# A nanobody against Fusibacter HPr

The starting design is a nanobody modelled against two helices and the nearby loops and strands of the phosphocarrier protein HPr from Fusibacter.

Target: MEKNLILTAEAGFHARPASIFAKKAMEYSGDVTITFEGKEINGKSVMSILTLGAVCDSAITIKVVGEEEALMMDQLVEIVETMK

Starting design: QVQLQESGGGLVQAGSSLRLACAATGSIGFIWVMGWYRQAPGKQRGMVAIIDSIGDTIYADSVKGRFTISRDNAKNTVYLQMNSLKPEDTATYYCHALVRRGPRSRAPIRQYWGQGTQVTVSS

Computed backbone of the complex, before any changes:
């Protein structure tokens, strides 16, 4: 399943939220990917997330594929929507 | 182009401390993230510590509580204070930087690596 989100953190997808996101995604046995402006990266990798260069107000797409993907998606969406 | 120059490596006994420095020079732009990675022979390069432009830090679990990363934005320099060194910390330490054109630029992120500095910890 996929979900489109707008980043609201002033520093964008910076080190702290990238670490929180990647750690949560690592708990998941399935695939987690993030797309920004045509660049698709592994959402379980802090360095990969940081290379997106996604700034405040960027539109990103999260893709989750696997068992209980809706539950994982809800958790990842909450991280993005509450990141500072 | 950005150049990264590491310094501060060396040979020390277990339990000792070292402080690494990495200075960025050239057409720097805005350094969004700086950090340290390390690679021992026969192993993959791994993250040690990173610090972003707002001062948030991430550490590898193996170095938490022993290593501290800090950043001097006026000098475009990142430091790694390494305390309570262990033989397992022996590696080449590489400086890494992610650079943008400006704080909110949508231009592609550029990556730069230093040439590495050797840290050897003997028992």
């Amino acid at each position: 399943m996929e979900k489109n989100l707008i980043l609201t953190a002033e520093a964008g997808f910076h080190a702290r939220p990238a670490s929180i996101f990647a750690k949560k995604a690592m708990e998941y046995s399935g695939d987690v990917t993030i797309t920004f402006e045509g660049k698709e990266i592994n959402g379980k990798s802090v360095m990969s997330i940081l290379t997106l260069g996604a700034v405040c107000d960027s539109a990103i797409t999260i893709k989750v594929v696997g068992e209980e993907e809706a539950l994982m998606m809800d958790q990842l969406v909450e991280i993005v929507e509450t990141m500072k | 182009q950005v150049q990264l120059q590491e310094s501060g490596g060396g040979l020390v006994q277990a339990g000792s401390s070292l402080r690494l420095a990495c200075a960025a020079t050239g057409s720097i732009g805005f350094i969004w993230v700086m950090g340290w990675y390390r690679q021992a022979p026969g192993k993959q390069r791994g993250m040690v510590a990173i610090i972003d432009s707002i001062g948030d830090t991430i550490y590898a679990d193996s170095v938490k509580g022993r290593f501290t990363i800090s950043r001097d934005n006026a000098k475009n320099t990142v430091y790694l204070q390494m305390n309570s060194l262990k033989p397992e910390d022996t590696a080449t330490y590489y400086c890494h930087a992610l650079v943008r054109r400006g704080p909110r630029s949508r231009a592609p992120i550029r990556q730069y690596w230093g040439q590495g500095t050797q840290v050897t910890v003997s028992s």

Numbering is sequential along each chain, not by an antibody scheme. The binder's CDR1 covers target L50 and G53, CDR2 meets target A11 to S19, and framework residues rest on target M47. CDR3 crosses target G53 to form salt bridges with E37 and D57.

Every structure here, and every gain, loss or tie, is a computed estimate rather than a measurement. Each step makes two replacements in the incumbent, the best design so far.

## CDR3 and the contacts around it

Step 1 makes I to D at position 54 and R to M at position 100. I54 packs on target A11 and H14, and R100 hydrogen-bonds to the target's G53 backbone. When both go into the binder, predicted affinity falls sharply. No reliable pose emerges. Putting charge on a packing surface could be costly, as could removing a side-chain hydrogen-bond donor.

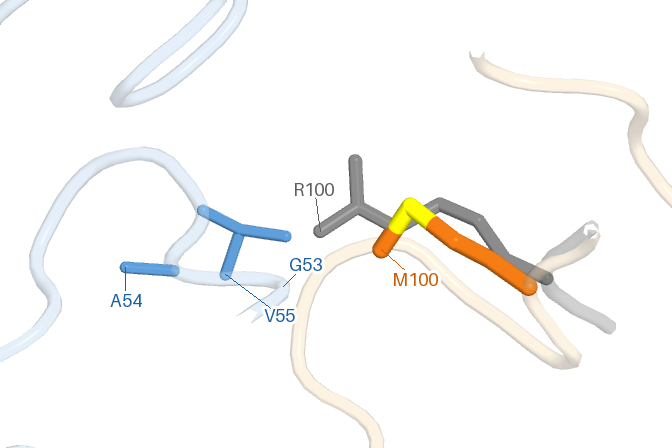
R to M at position 100, overlaid on the incumbent's pose near target G53 and V55, with the old side chain gray, the new orange and target residues blue. Throughout, dashed lines are the polar contacts of just the one model drawn; the discussion ignores those that don't recur across predictions.

Step 2 makes R to V at position 100, the contact with target G53, and R to F at position 104, which pairs with target D57. Should the binder carry both, its affinity is expected to fall. The pose is uncertain, but neither hydrophobic side chain can supply arginine's polar bonds.

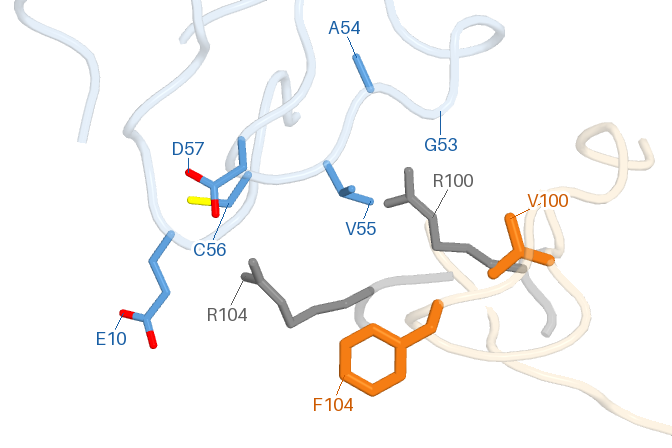
R to V at position 100 and R to F at position 104, near target G53 and D57.

Step 3 makes S to K at position 105, which grazes target V55, and R to Y at position 106, which touches V55 and pairs with target E37. Swapped into the incumbent, they leave predicted binding about unchanged. K105 packs on V55, and Y106 on target F36 and E37, perhaps offsetting the lost salt bridge. Neither is kept.

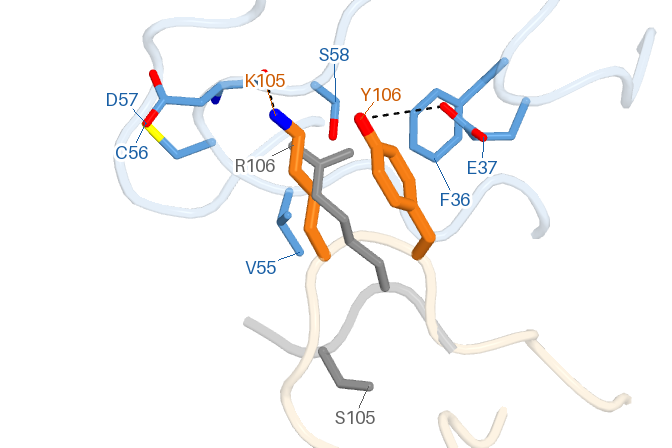
S to K at position 105 and R to Y at position 106, near target F36, E37 and V55.

Step 4 makes V to M at position 33, which packs on target L50, and S to Y at position 105, beside target V55. The pair is likely a poorer binder than the incumbent. Both side chains grow, so crowding is possible, but there is no dependable pose to check.

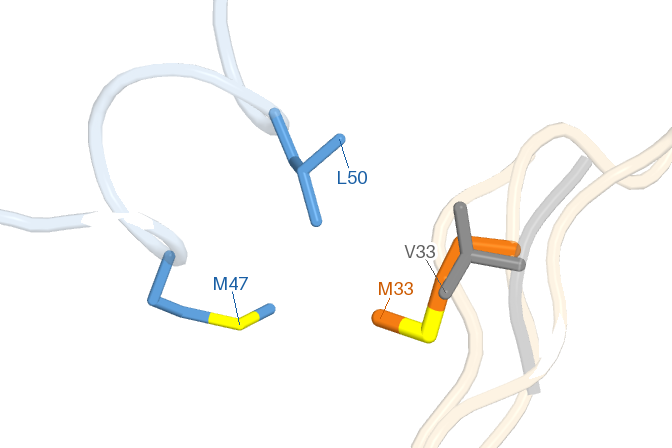
V to M at position 33, near target M47 and L50.

## The histidine loop and the G53 turn

Step 5 makes D to N at position 52 and R to T at position 106. D52 hydrogen-bonds to target H14 and the A15 backbone, while R106 pairs with target E37. In this variant, predicted recognition is far poorer. The complex is not confidently modelled. Aspartate's charge may matter, since it suits a histidine and a backbone NH, but R106 is lost too.

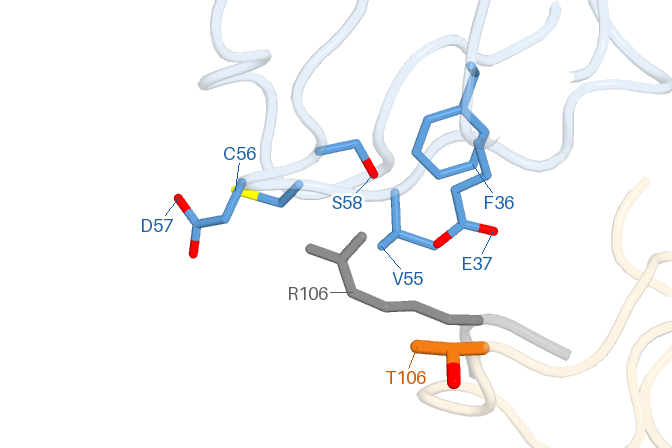
R to T at position 106, near target E37 and V55.

Step 6 alters the same contacts, with D to P at position 52 and R to K at position 106. When you put these into the binder, predicted affinity falls, with no settled pose. Lysine keeps the positive charge, whereas proline cannot reproduce aspartate's hydrogen bonds, making it the likelier cause.

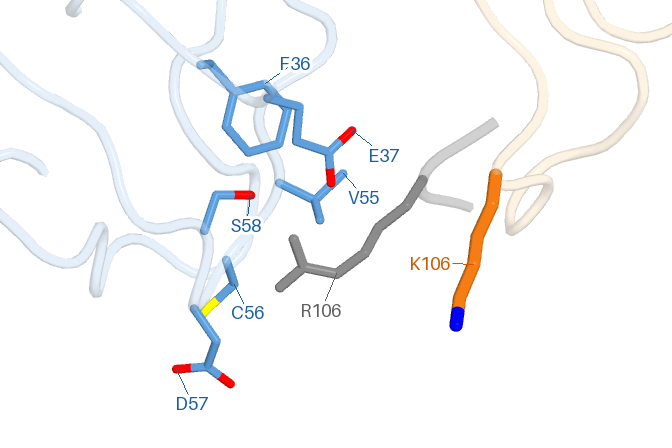
R to K at position 106, near target E37 and D57.

Step 7 makes R to K at position 100 and I to V at position 109, where both old residues pack on target G53. Should the binder carry them, its affinity is predicted to rise. K100 keeps the G53 backbone bond, and V109 packs on target T51. Binder L98 gains target M47 and T51, and W32 bonds to the L50 backbone, although R104 loses its salt bridge. Smaller side chains may let CDR3 sit closer. This becomes the incumbent.

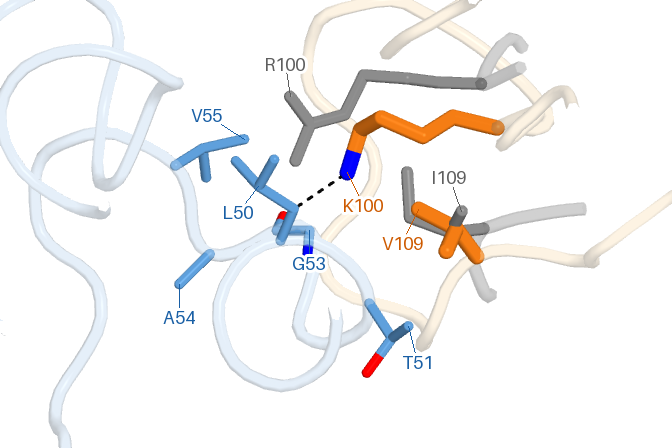
R to K at position 100 and I to V at position 109, near target T51 and G53.

## The L50 helix and its flanks

Step 8 makes W to V at position 32 and I to M at position 50. W32 bonds to the target's L50 backbone and packs on G53, while I50 skims target A15 and L50. Swapped into the incumbent, they severely impair predicted binding. V32 has no lasting contact, M50 only brushes the helix, and binder K100 and R106 lose their hydrogen bonds. In this pose, nothing seems to compensate for the missing tryptophan.

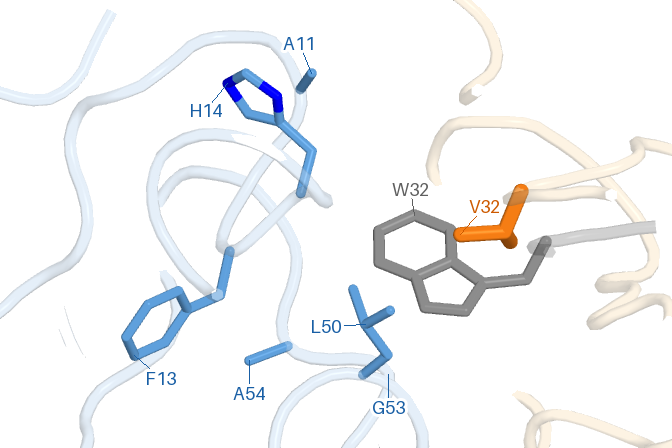
W to V at position 32, near target F13, L50 and G53.

Step 9 makes I to T at position 58, which packs on target A15 and S19, and K to Y at position 100, the donor to target G53. The result is likely a much poorer binder. It has no trustworthy pose, though reduced hydrophobic packing and the loss of a flexible cation are both plausible causes.

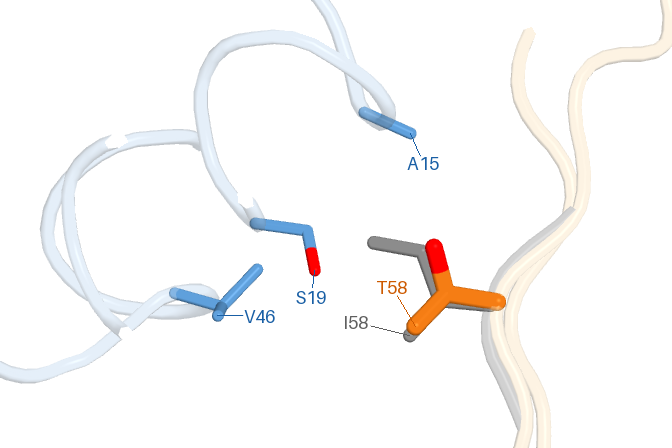
I to T at position 58, overlaid on the incumbent's pose near target A15, S19 and V46.

Step 10 makes D to E at position 52, the partner of target H14 and A15, and R to K at position 104, now only grazing target V55. Predicted recognition is about equal to the incumbent's. E52 preserves both hydrogen bonds, suggesting that either carboxylate serves, while K104 makes no steady contact. The incumbent stays.

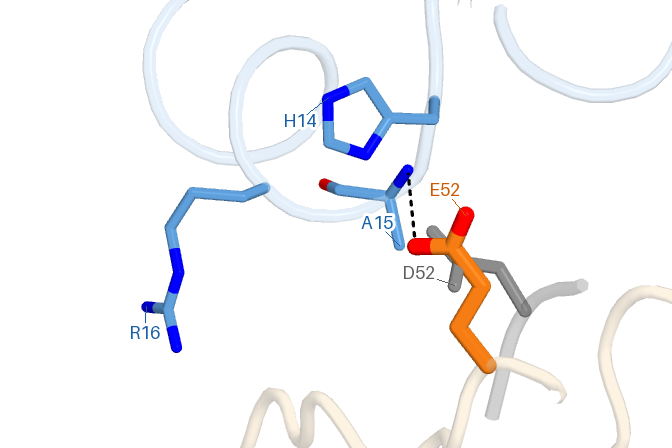
D to E at position 52, near target H14, A15 and R16.

Step 11 makes R to N at position 106, which now bonds to the target's D57 backbone, and P to I at position 108, which has no stable contact. When both go in, predicted affinity falls. N106 packs on target F36 and bonds to S58 and the V55 backbone, while I108 stays unengaged. However, binder K100 loses its bond and L98 loses target M47, so the loop may have shifted unfavorably.

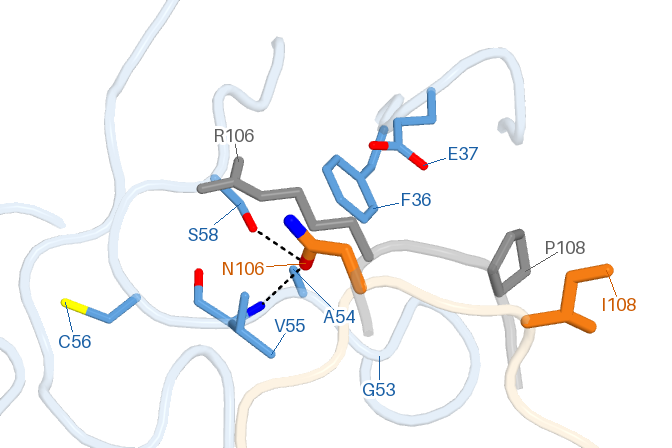
R to N at position 106 and P to I at position 108, near target F36, V55 and S58.

Step 12 makes I to L at position 58, against target A15 and S19, and L to R at position 98, against target M47, L50 and T51. Should the binder carry both, its affinity is expected to drop steeply. No convincing pose appears. A charge on this largely hydrophobic patch is the stronger suspect, though leucine's shape could contribute.

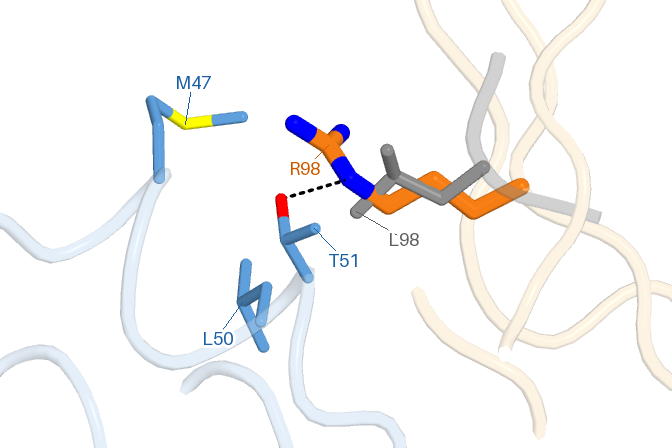
L to R at position 98, near target M47, L50 and T51.

## Across the three binder loops

Step 13 makes D to G at position 56 and R to K at position 106. D56 bonds to target H14 and pairs with R16, and R106 bonds to the target's D57 backbone. Swapped into the incumbent, they boost predicted binding. K106 keeps that bond and adds target F36, G56 just touches target A15, and binder I50 gains target M47. Several contacts disappear, so the gain is not clearly explained, though glycine may relax CDR2. Both are carried forward.

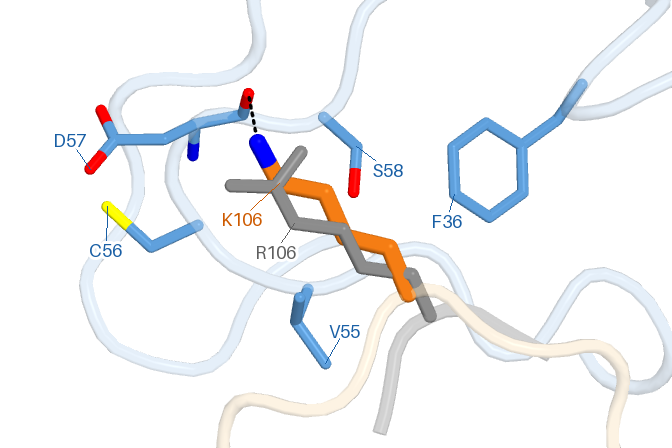
R to K at position 106, near target F36 and D57.

Step 14 repeats W to V at position 32 and I to M at position 50. W32 now packs on target F13, G53 and V55 and bonds to the L50 backbone, while I50 touches target M47. This time the pair is likely a better binder than the incumbent. The pose shifts: V32 packs on G53 and V55, M50 spans M47 and L50, and binder I58 reaches L50. Step 13's replacements apparently permit a fit unavailable in step 8. This becomes the incumbent.

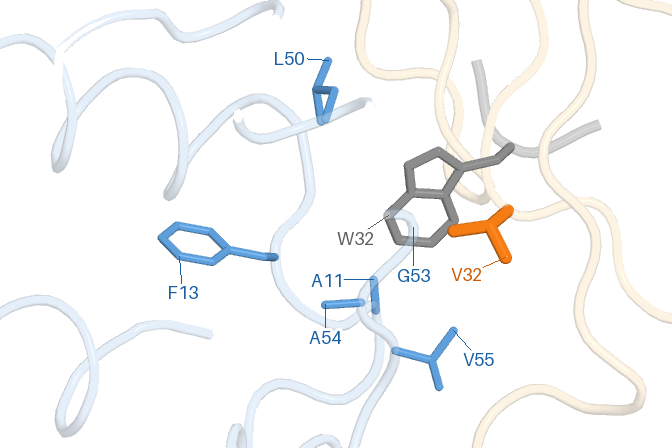
W to V at position 32, near target L50, G53 and V55.

Step 15 makes R to L at position 104 and V to S at position 109. R104 now packs on target C56 and pairs with D57, and V109's backbone bonds to target E37. In this variant, predicted recognition is far poorer. L104 retains only C56, S109 barely reaches the target, and binder V32 loses its packing. Losing two polar anchors probably loosens the wider interface.

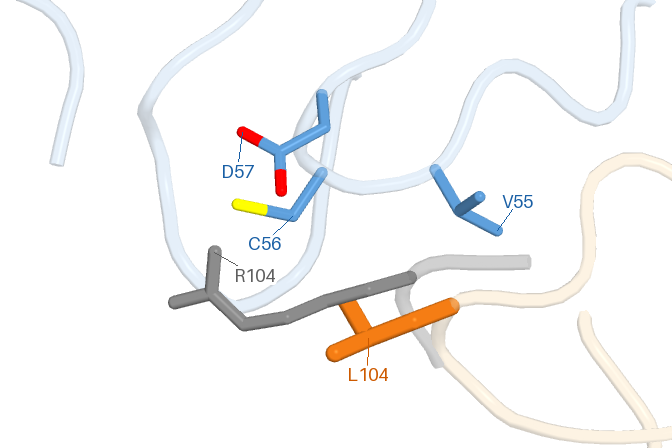
R to L at position 104, near target C56 and D57.

Step 16 makes F to G at position 30, which packs on target V55, and I to D at position 58, which packs on target A15, V46 and L50. When both go in, predicted affinity falls sharply. The pose is unresolved, but both replacements remove hydrophobic bulk, and aspartate would face nonpolar neighbors.

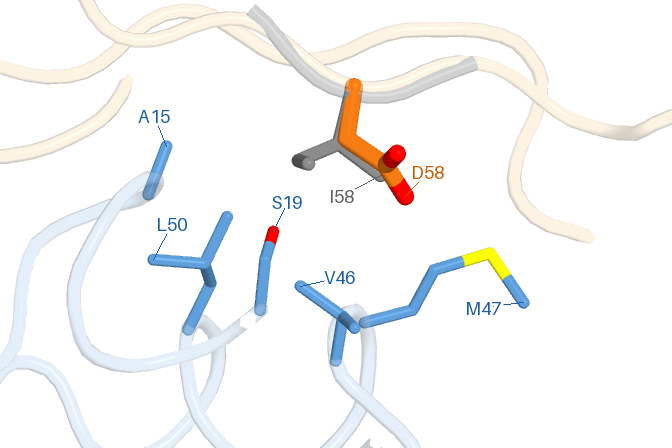
I to D at position 58, overlaid on the incumbent's pose near target A15, V46 and L50.

## What the target wants

The best design comes from step 14, carrying V32, M50, G56, K100, K106 and V109. It is predicted to bind far better than the start, with a confidently modelled interface.

Final design: QVQLQESGGGLVQAGSSLRLACAATGSIGFIVVMGWYRQAPGKQRGMVAMIDSIGGTIYADSVKGRFTISRDNAKNTVYLQMNSLKPEDTATYYCHALVKRGPRSKAPVRQYWGQGTQVTVSS

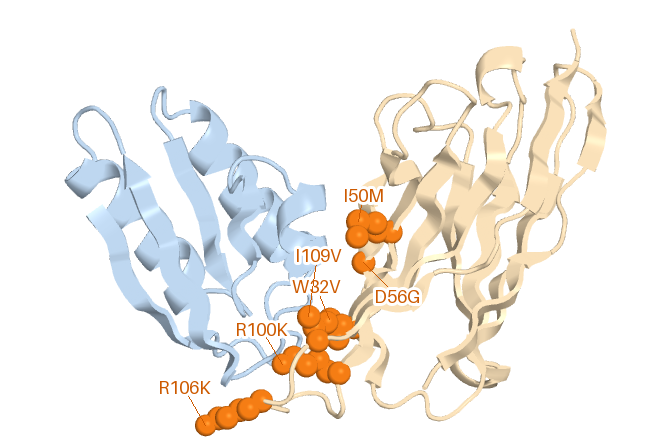
The final complex, with the target pale blue, the binder pale orange and side chains that differ from the start as orange spheres.

The predictions favor hydrophobic cover for the target's V46 to T51 stretch, supplied by binder M47, M50, I58 and L98, and for target G53 and V55, supplied by binder F30 and V32. The target's H14 loop suits a carboxylate at binder position 52 with I54 packed alongside. The acidic edge suits cations, with binder K100 facing target E37 and R104 facing D57, supported by the backbone bond from binder V109.

They disfavor charges at binder positions 54, 58 and 98, uncharged residues at 52, and hydrophobic replacements at 100 and 104. Because replacements come in pairs, each preference is an inference. Context matters too: V32 with M50 is favored only once G56 and K106 are present.